Researcher: The target is the archaeal small ribosomal subunit protein eS24: MELQIESKRYNPLLKRTEIHARIVHKRAATPSREDVRNLIASEFGVSKDLVIVHHIRTGFGWTVSKVYAKIYDTLEDLKRVEPEHILRKHGLIQEEVKEGV

The starting nanobody, numbered sequentially like the target, is: QVQLQESGGGLVQAGGSLRLSCAASGNISLDLKAGWYRQAPGKEREFVAGINLLDRTKYADSVKGRFTISRDNAKNTVYLQMNSLKPEDTAVYYCAVKEVIRIGSAGDYDYWGQGTQVTVSS

Computed backbone of the complex, before any changes:
Amino acid sequence: MELQIESKRYNPLLKRTEIHARIVHKRAATPSREDVRNLIASEFGVSKDLVIVHHIRTGFGWTVSKVYAKIYDTLEDLKRVEPEHILRKHGLIQEEVKEGV
Amino acid sequence: QVQLQESGGGLVQAGGSLRLSCAASGNISLDLKAGWYRQAPGKEREFVAGINLLDRTKYADSVKGRFTISRDNAKNTVYLQMNSLKPEDTAVYYCAVKEVIRIGSAGDYDYWGQGTQVTVSS
């Protein structure tokens, strides 16, 4: 299974690198969001907490998947920009609401 | 067909500077990772400098502060600016490019240049 970068762009307003990639996985299952996050974090030497995999879309024929990923400069930048449901999908919101205190 | 072409090597006096260039063919992406390696006579090839997708750079301790790697995606070219050259920098310099991340096969480069000679006279 191979991940190939199709394009990258640094967005200075959002303080992030935006990546479009494809995964060639022929006979393998589509990789999970977490698998792709780990791969990107390891390859580029950044904390997994800075890596958002927005979507993975499997192409026709099940041999290629398209990936949109974002790598933020800081966790503060990431939390300021990303909506709550994305943060939850990435395990970045784990504070419980403290009710009745 | 040549995939990576180094240029800019030559003979230079100690304390001088050179700028190496590595032009990649248009079908090779420099976005993921590019680097420079060198091999002196009788020695193993060693890492000199690298740049990744995030523009983060790494340098061998022996060249820190003297060498700078950079990348120009519009020209599909990687550079190595070498300042304050020393006789021990004498080597054949190779560029290397990693285009693809392979699960279970970390660290391998996909393409290597043929090398350019750098000779630093005292």

Modeller: All structures and binding outcomes here are computational predictions, and none has been measured.

Researcher: How does the nanobody mutant Leu54→Phe/Ile101→Val fare?

Modeller: It scores far below the start. Leu54 in CDR2 originally rests against target Thr17, Phe44 and Ile71, while Ile101 in CDR3 meets target Leu3, Leu39 and Glu43. The mutant has no reliable predicted placement, so the cause is unclear.

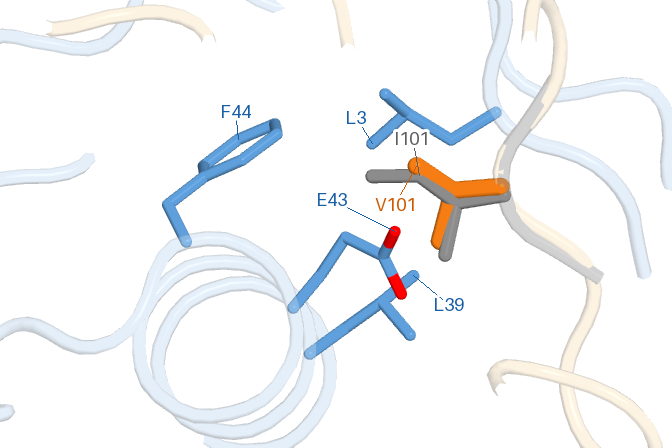
Ile101→Val beside target Leu3, Leu39, Glu43 and Phe44, with the old side chain gray, the new one orange and target residues blue. Here and below, any dashes link polar atoms that lie close in one sampled model; the text goes by what most predictions agree on, which may be fewer bonds.

Researcher: What about Leu32→Phe/Leu53→Met/Val100→Phe?

Modeller: This scores below the start. Leu32 in CDR1 and Leu53 in CDR2 both cover the target's hydrophobic Ile5 and Phe44, and Val100 in CDR3 touches its Glu2 and Gln4. Bulkier or longer replacements may fit poorly, but their positions are too uncertain to tell.

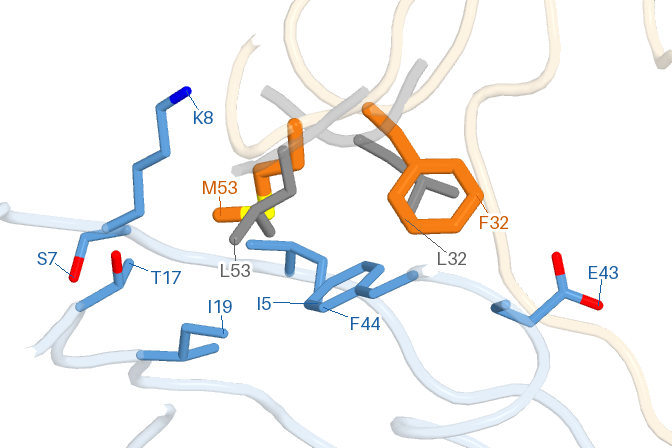
Leu53→Met and Leu32→Phe near target Ile5, Lys8, Ile19 and Phe44.

Researcher: And Asp31→Gln/Ile103→Gly?

Modeller: It scores above the start and becomes the best design so far. In CDR1, Asp31 lies against target Lys8, whereas Gln31 hydrogen-bonds to its backbone, perhaps thanks to its longer amide side chain. Gly103 in CDR3 gives up close packing and a backbone bond with target Met1, and CDR2 loses hydrogen bonds to target Phe44 and Gly45. Neither change can be credited alone.

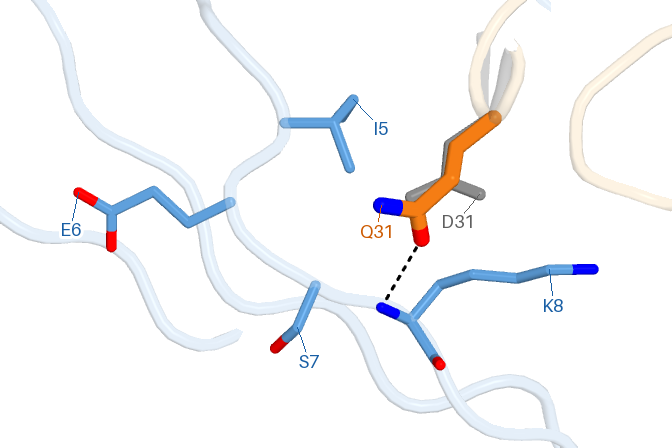
Asp31→Gln beside target Ile5, Ser7 and Lys8.

Researcher: What does Leu32→Ser/Asp55→Glu/Ile101→Asn do?

Modeller: That mutant scores far below the best design so far, with no dependable binding arrangement. Polar side chains at 32 and 101 probably suit the target's hydrophobic Leu3, Ile5 and Phe44 poorly. The fate of the salt bridge from CDR2's Asp55 to target Lys8 is unknown.

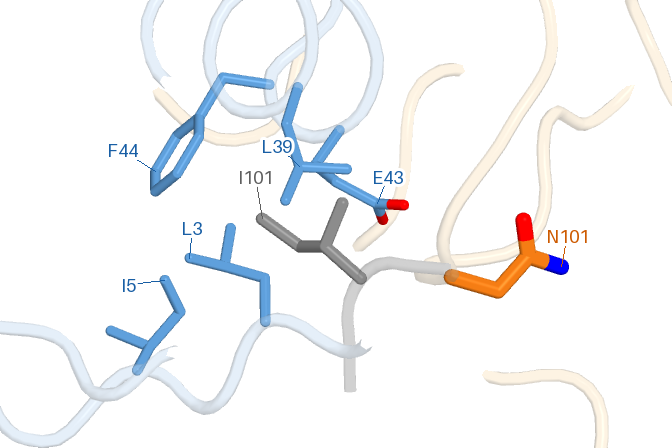
Ile101→Asn among target Leu3, Ile5, Leu39 and Phe44.

Researcher: How about Leu32→Asn/Arg56→Ile?

Modeller: It also scores far below. Asn32 keeps target Phe44 but loses Ile5 and Glu43, suggesting that leucine's nonpolar surface matters. In CDR2, Ile56 drops the faint contacts arginine makes around target Gly45.

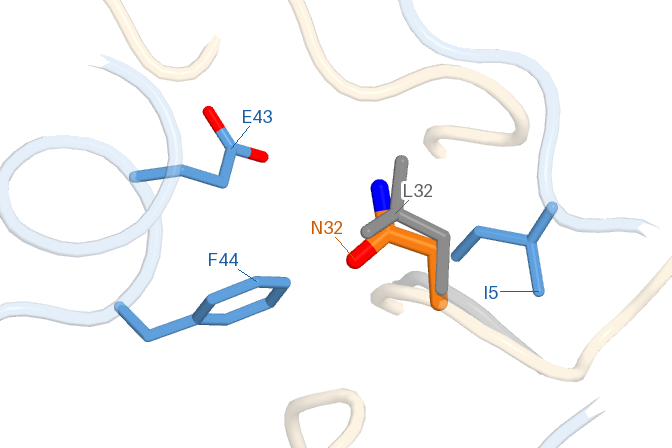
Leu32→Asn facing target Ile5, Glu43 and Phe44.

Researcher: What happens with Leu53→Pro/Gly103→Val/Ala106→Val?

Modeller: It scores above the best design so far, and all three changes carry forward. Pro53 covers less than leucine but retains target Phe44 and the hydrogen bond to target Lys8. In CDR3, Val103 settles against Leu39 and Val106 reaches Ser42, both on the target's helix. The added packing or a stiffer CDR2 may outweigh the loss of Asp55's salt bridge.

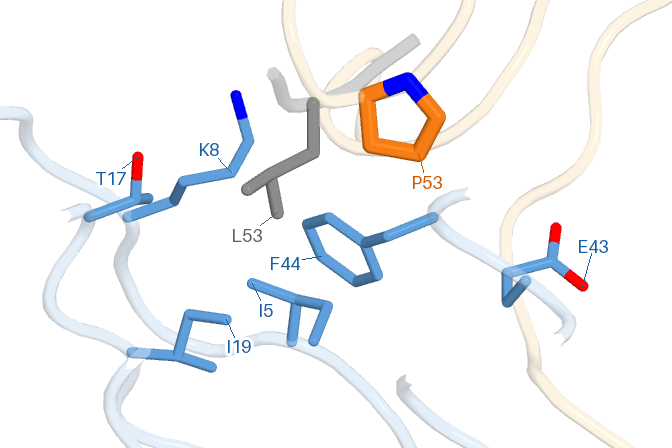
Leu53→Pro near target Ile5, Lys8 and Phe44.

Researcher: And Arg56→His/Ile101→Val/Arg102→Lys?

Modeller: This one scores below the best design so far. Lys102 in CDR3 still touches target Glu2 but lacks arginine's salt bridge. The smaller Val101 keeps isoleucine's partners, and His56 loses only marginal contacts. The missing charge pair is one possible cause.

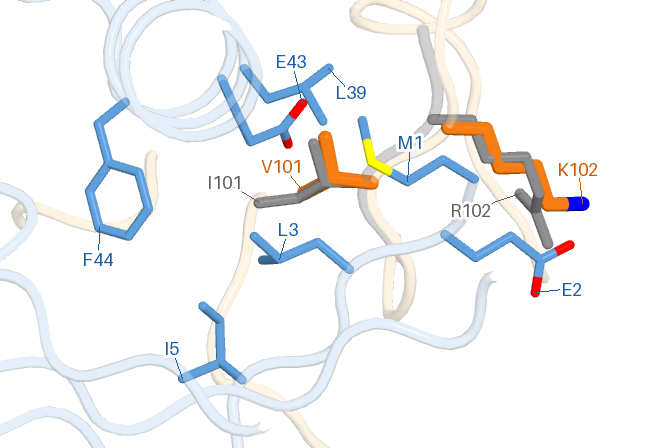
Ile101→Val and Arg102→Lys beside target Glu2, Leu3, Leu39 and Glu43.

Researcher: What comes of Val100→Trp/Val103→Ala?

Modeller: The pair scores above the best design so far and is kept. Where Val100 touches only target Glu2, the broad tryptophan ring spans Glu2, Leu3, Gln4 and Val24 on the target's strands. Binder Glu99 also gains a hydrogen bond to target Gln4. These gains plausibly offset Ala103's fainter contact with target Leu39.

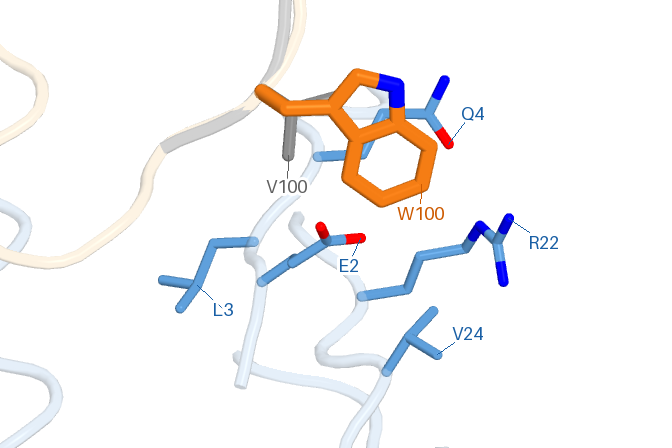
Val100→Trp near target Glu2, Leu3, Gln4 and Val24.

Researcher: How does Leu32→Ile/Arg102→Lys compare?

Modeller: It scores below the best design so far. Ile32 still meets target Ile5 and Glu43, and this time Lys102 preserves the salt bridge to target Glu2. The contacts do not explain the drop.

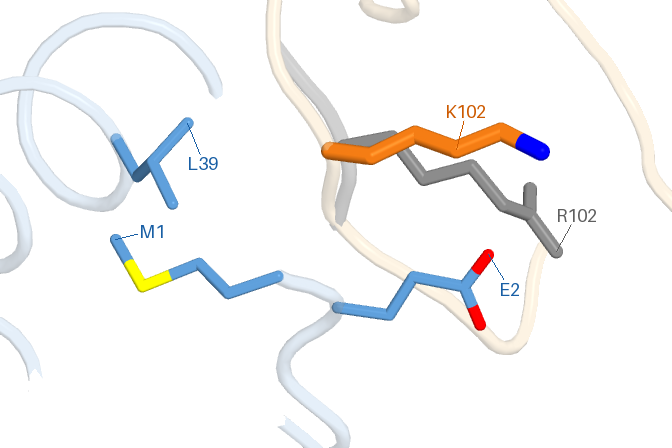
Arg102→Lys beside target Met1, Glu2 and Leu39.

Researcher: What about Lys98→Tyr/Glu99→Asn/Ala103→Leu?

Modeller: This CDR3 mutant scores far below the best design so far and cannot be placed with confidence. Neutral tyrosine cannot replace Lys98's salt bridge to target Glu43, which is a plausible cost. What becomes of the bond from 99 to target Gln4, or the light touch of 103 on target Leu39, is unresolved.

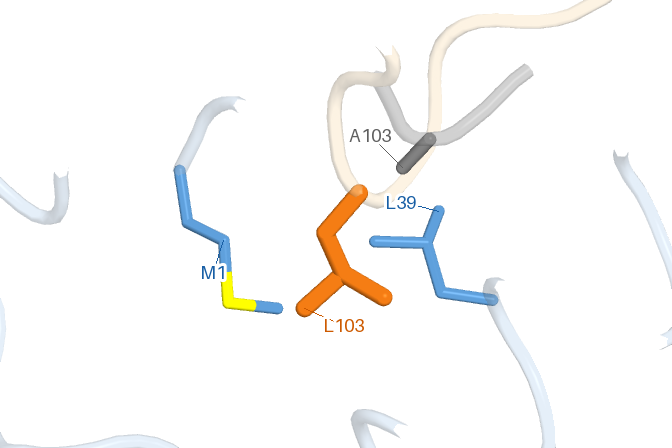
Ala103→Leu near target Met1 and Leu39.

Researcher: And Leu54→Ile/Ile101→Phe?

Modeller: It scores far below the best design so far. Phe101 keeps the backbone bond to target Leu3 but loses target Leu39, perhaps because a flat ring fits badly between strand and helix. Ile54 adds target Val46 and Ile71, so touching more residues is no guarantee.

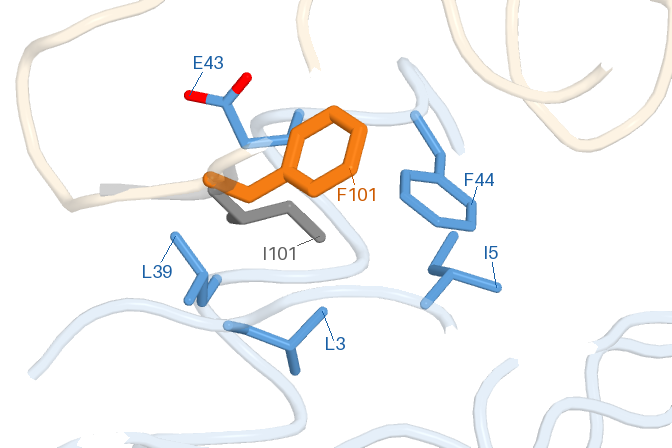
Ile101→Phe among target Leu3, Ile5, Leu39 and Glu43.

Researcher: What does Asn27→Tyr/Thr57→Leu/Glu99→Asn give?

Modeller: It scores above the best design so far and takes its place. Position 27 in CDR1, previously without a stable partner, now hydrogen-bonds through its backbone to target Gln4. Asn99 keeps its predecessor's bond to that glutamine and also lies against it, while Leu57 in CDR2 makes no lasting contact. Closer engagement of target Gln4 may explain the gain, and binder Asp55 regains its salt bridge too.

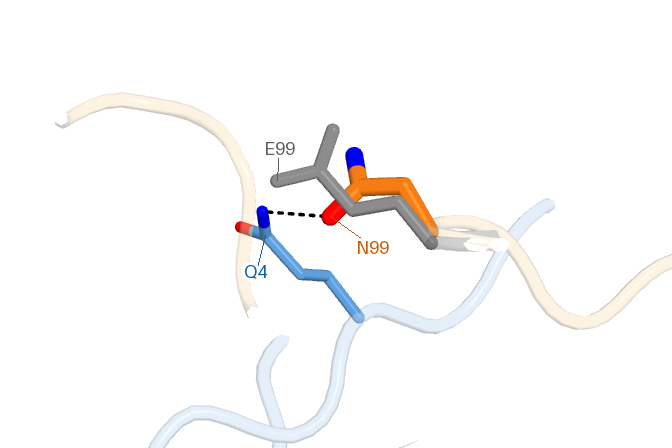
Glu99→Asn beside target Gln4.

Researcher: How about Ser29→Pro/Pro53→Leu?

Modeller: That scores far below the best design so far. In CDR1, Ser29 hydrogen-bonds to the backbone of target Ile5, and proline has no donor to replace it. Tyr27's bond to target Gln4 goes as well. Leu53 keeps proline's contacts, so the disturbance seems to lie in CDR1.

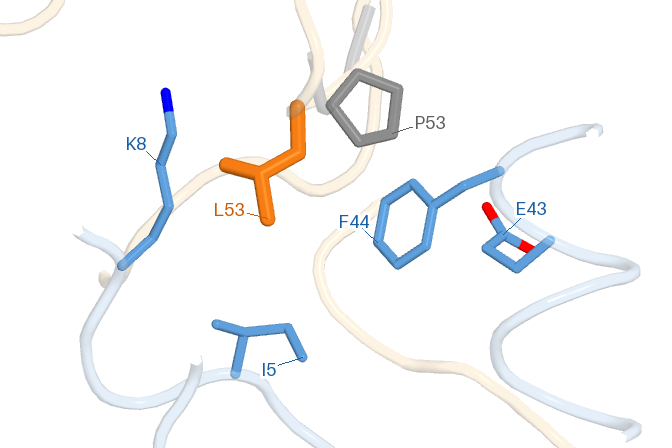
Pro53→Leu near target Ile5, Lys8 and Phe44.

Researcher: And Ser29→Glu/Leu32→Val?

Modeller: Again the mutant scores far below. Glu29 loses serine's bond to target Ile5, the shorter Val32 no longer reaches that residue, and Tyr27 lets go of target Gln4. Either change could be loosening CDR1 from the strand.

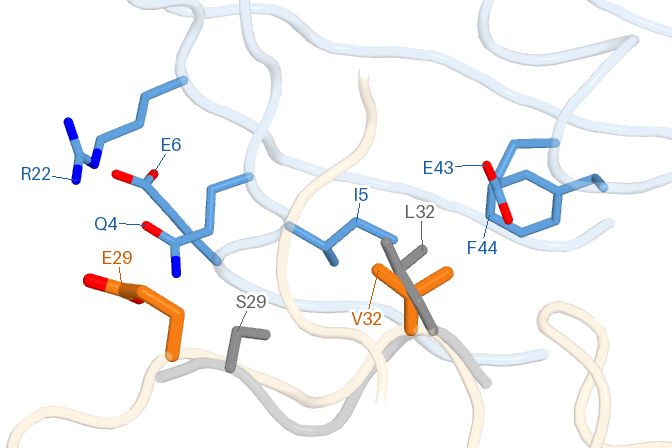
Leu32→Val and Ser29→Glu near target Gln4, Ile5 and Glu43.

Researcher: What happens with Ser105→Asn/Val106→Gly?

Modeller: It scores below the best design so far. In CDR3, Asn105 loses a glancing contact with target Glu43, and glycine has no side chain to rest on target Ser42. Reduced cover of the helix may be responsible, though Asp55's salt bridge to target Lys8 also disappears.

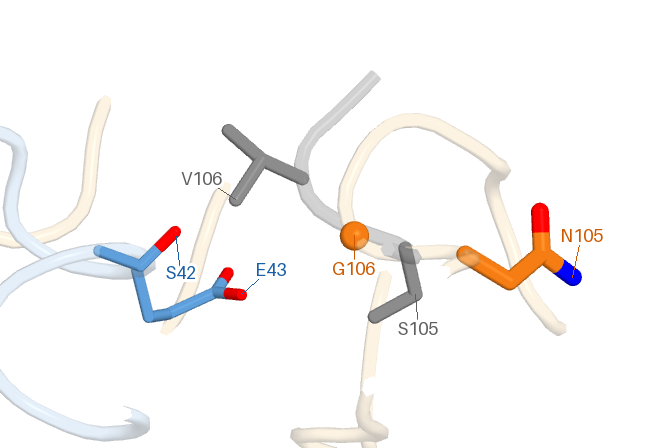
Val106→Gly and Ser105→Asn beside target Ser42 and Glu43.

Researcher: What about Tyr27→Arg/Ile28→Asp?

Modeller: This scores far below the best design so far. Both CDR1 positions lose touch with target Gln4, and neighbouring Ser29 loses its bond to target Ile5. The new charges may reshape the loop.

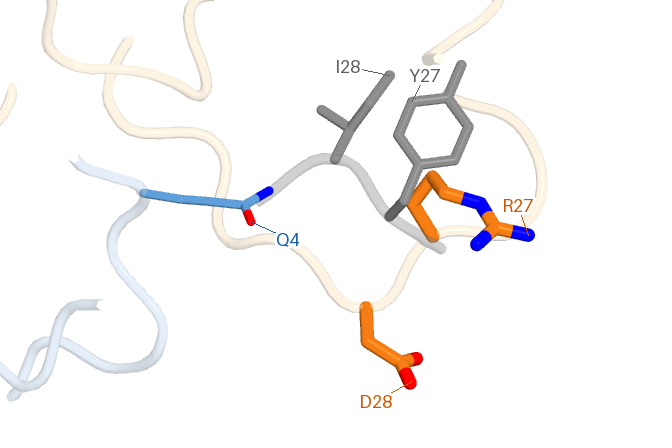
Tyr27→Arg and Ile28→Asp near target Gln4.

Researcher: Which design is best overall?

Modeller: The one carrying Asn27→Tyr/Asp31→Gln/Leu53→Pro/Thr57→Leu/Glu99→Asn/Val100→Trp/Ile103→Ala/Ala106→Val. It scores far above the start, with a confidently predicted interface.

Its sequence is: QVQLQESGGGLVQAGGSLRLSCAASGYISLQLKAGWYRQAPGKEREFVAGINPLDRLKYADSVKGRFTISRDNAKNTVYLQMNSLKPEDTAVYYCAVKNWIRAGSVGDYDYWGQGTQVTVSS

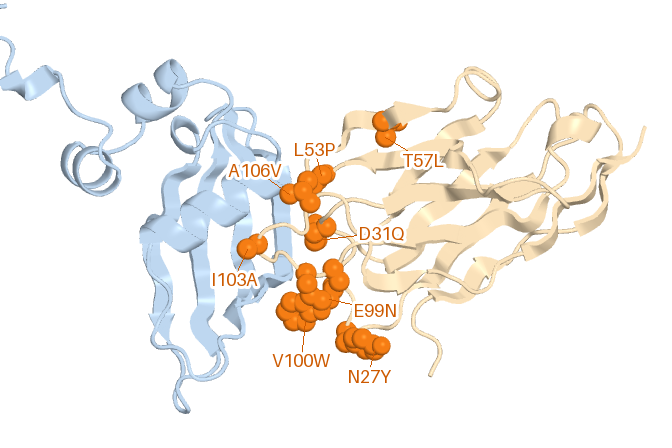
The final complex, with the target pale blue, the binder pale orange and side chains that differ from the start as orange spheres.

Researcher: What does this target want from a binder?

Modeller: The predictions favor aliphatic side chains between the target's first strand and its helix: Leu32 on target Ile5 and Glu43, and Ile101 on target Leu3, Ile5 and Leu39, with a backbone bond to Leu3. Around them, they favor a broad aromatic at 100 across the strands, Pro53 and Leu54 on target Phe44, and Val106 on target Ser42.

The favored polar contacts are hydrogen bonds from Ser29 to the target's Ile5 backbone and from Asn99 and the backbone of Tyr27 to its Gln4. Gln31 lies along the same strand, while Lys98 and Asp55 pair with target Glu43 and Lys8 respectively.

Every mutant replacing Ser29, Leu32 or Ile101 scores below its parent, even with similar side chains at the latter two. The predictions therefore argue against altering those residues, and also against charges at 27 and 28 or removing the charge at 98. Because changes always come in groups, each single-position preference remains an inference.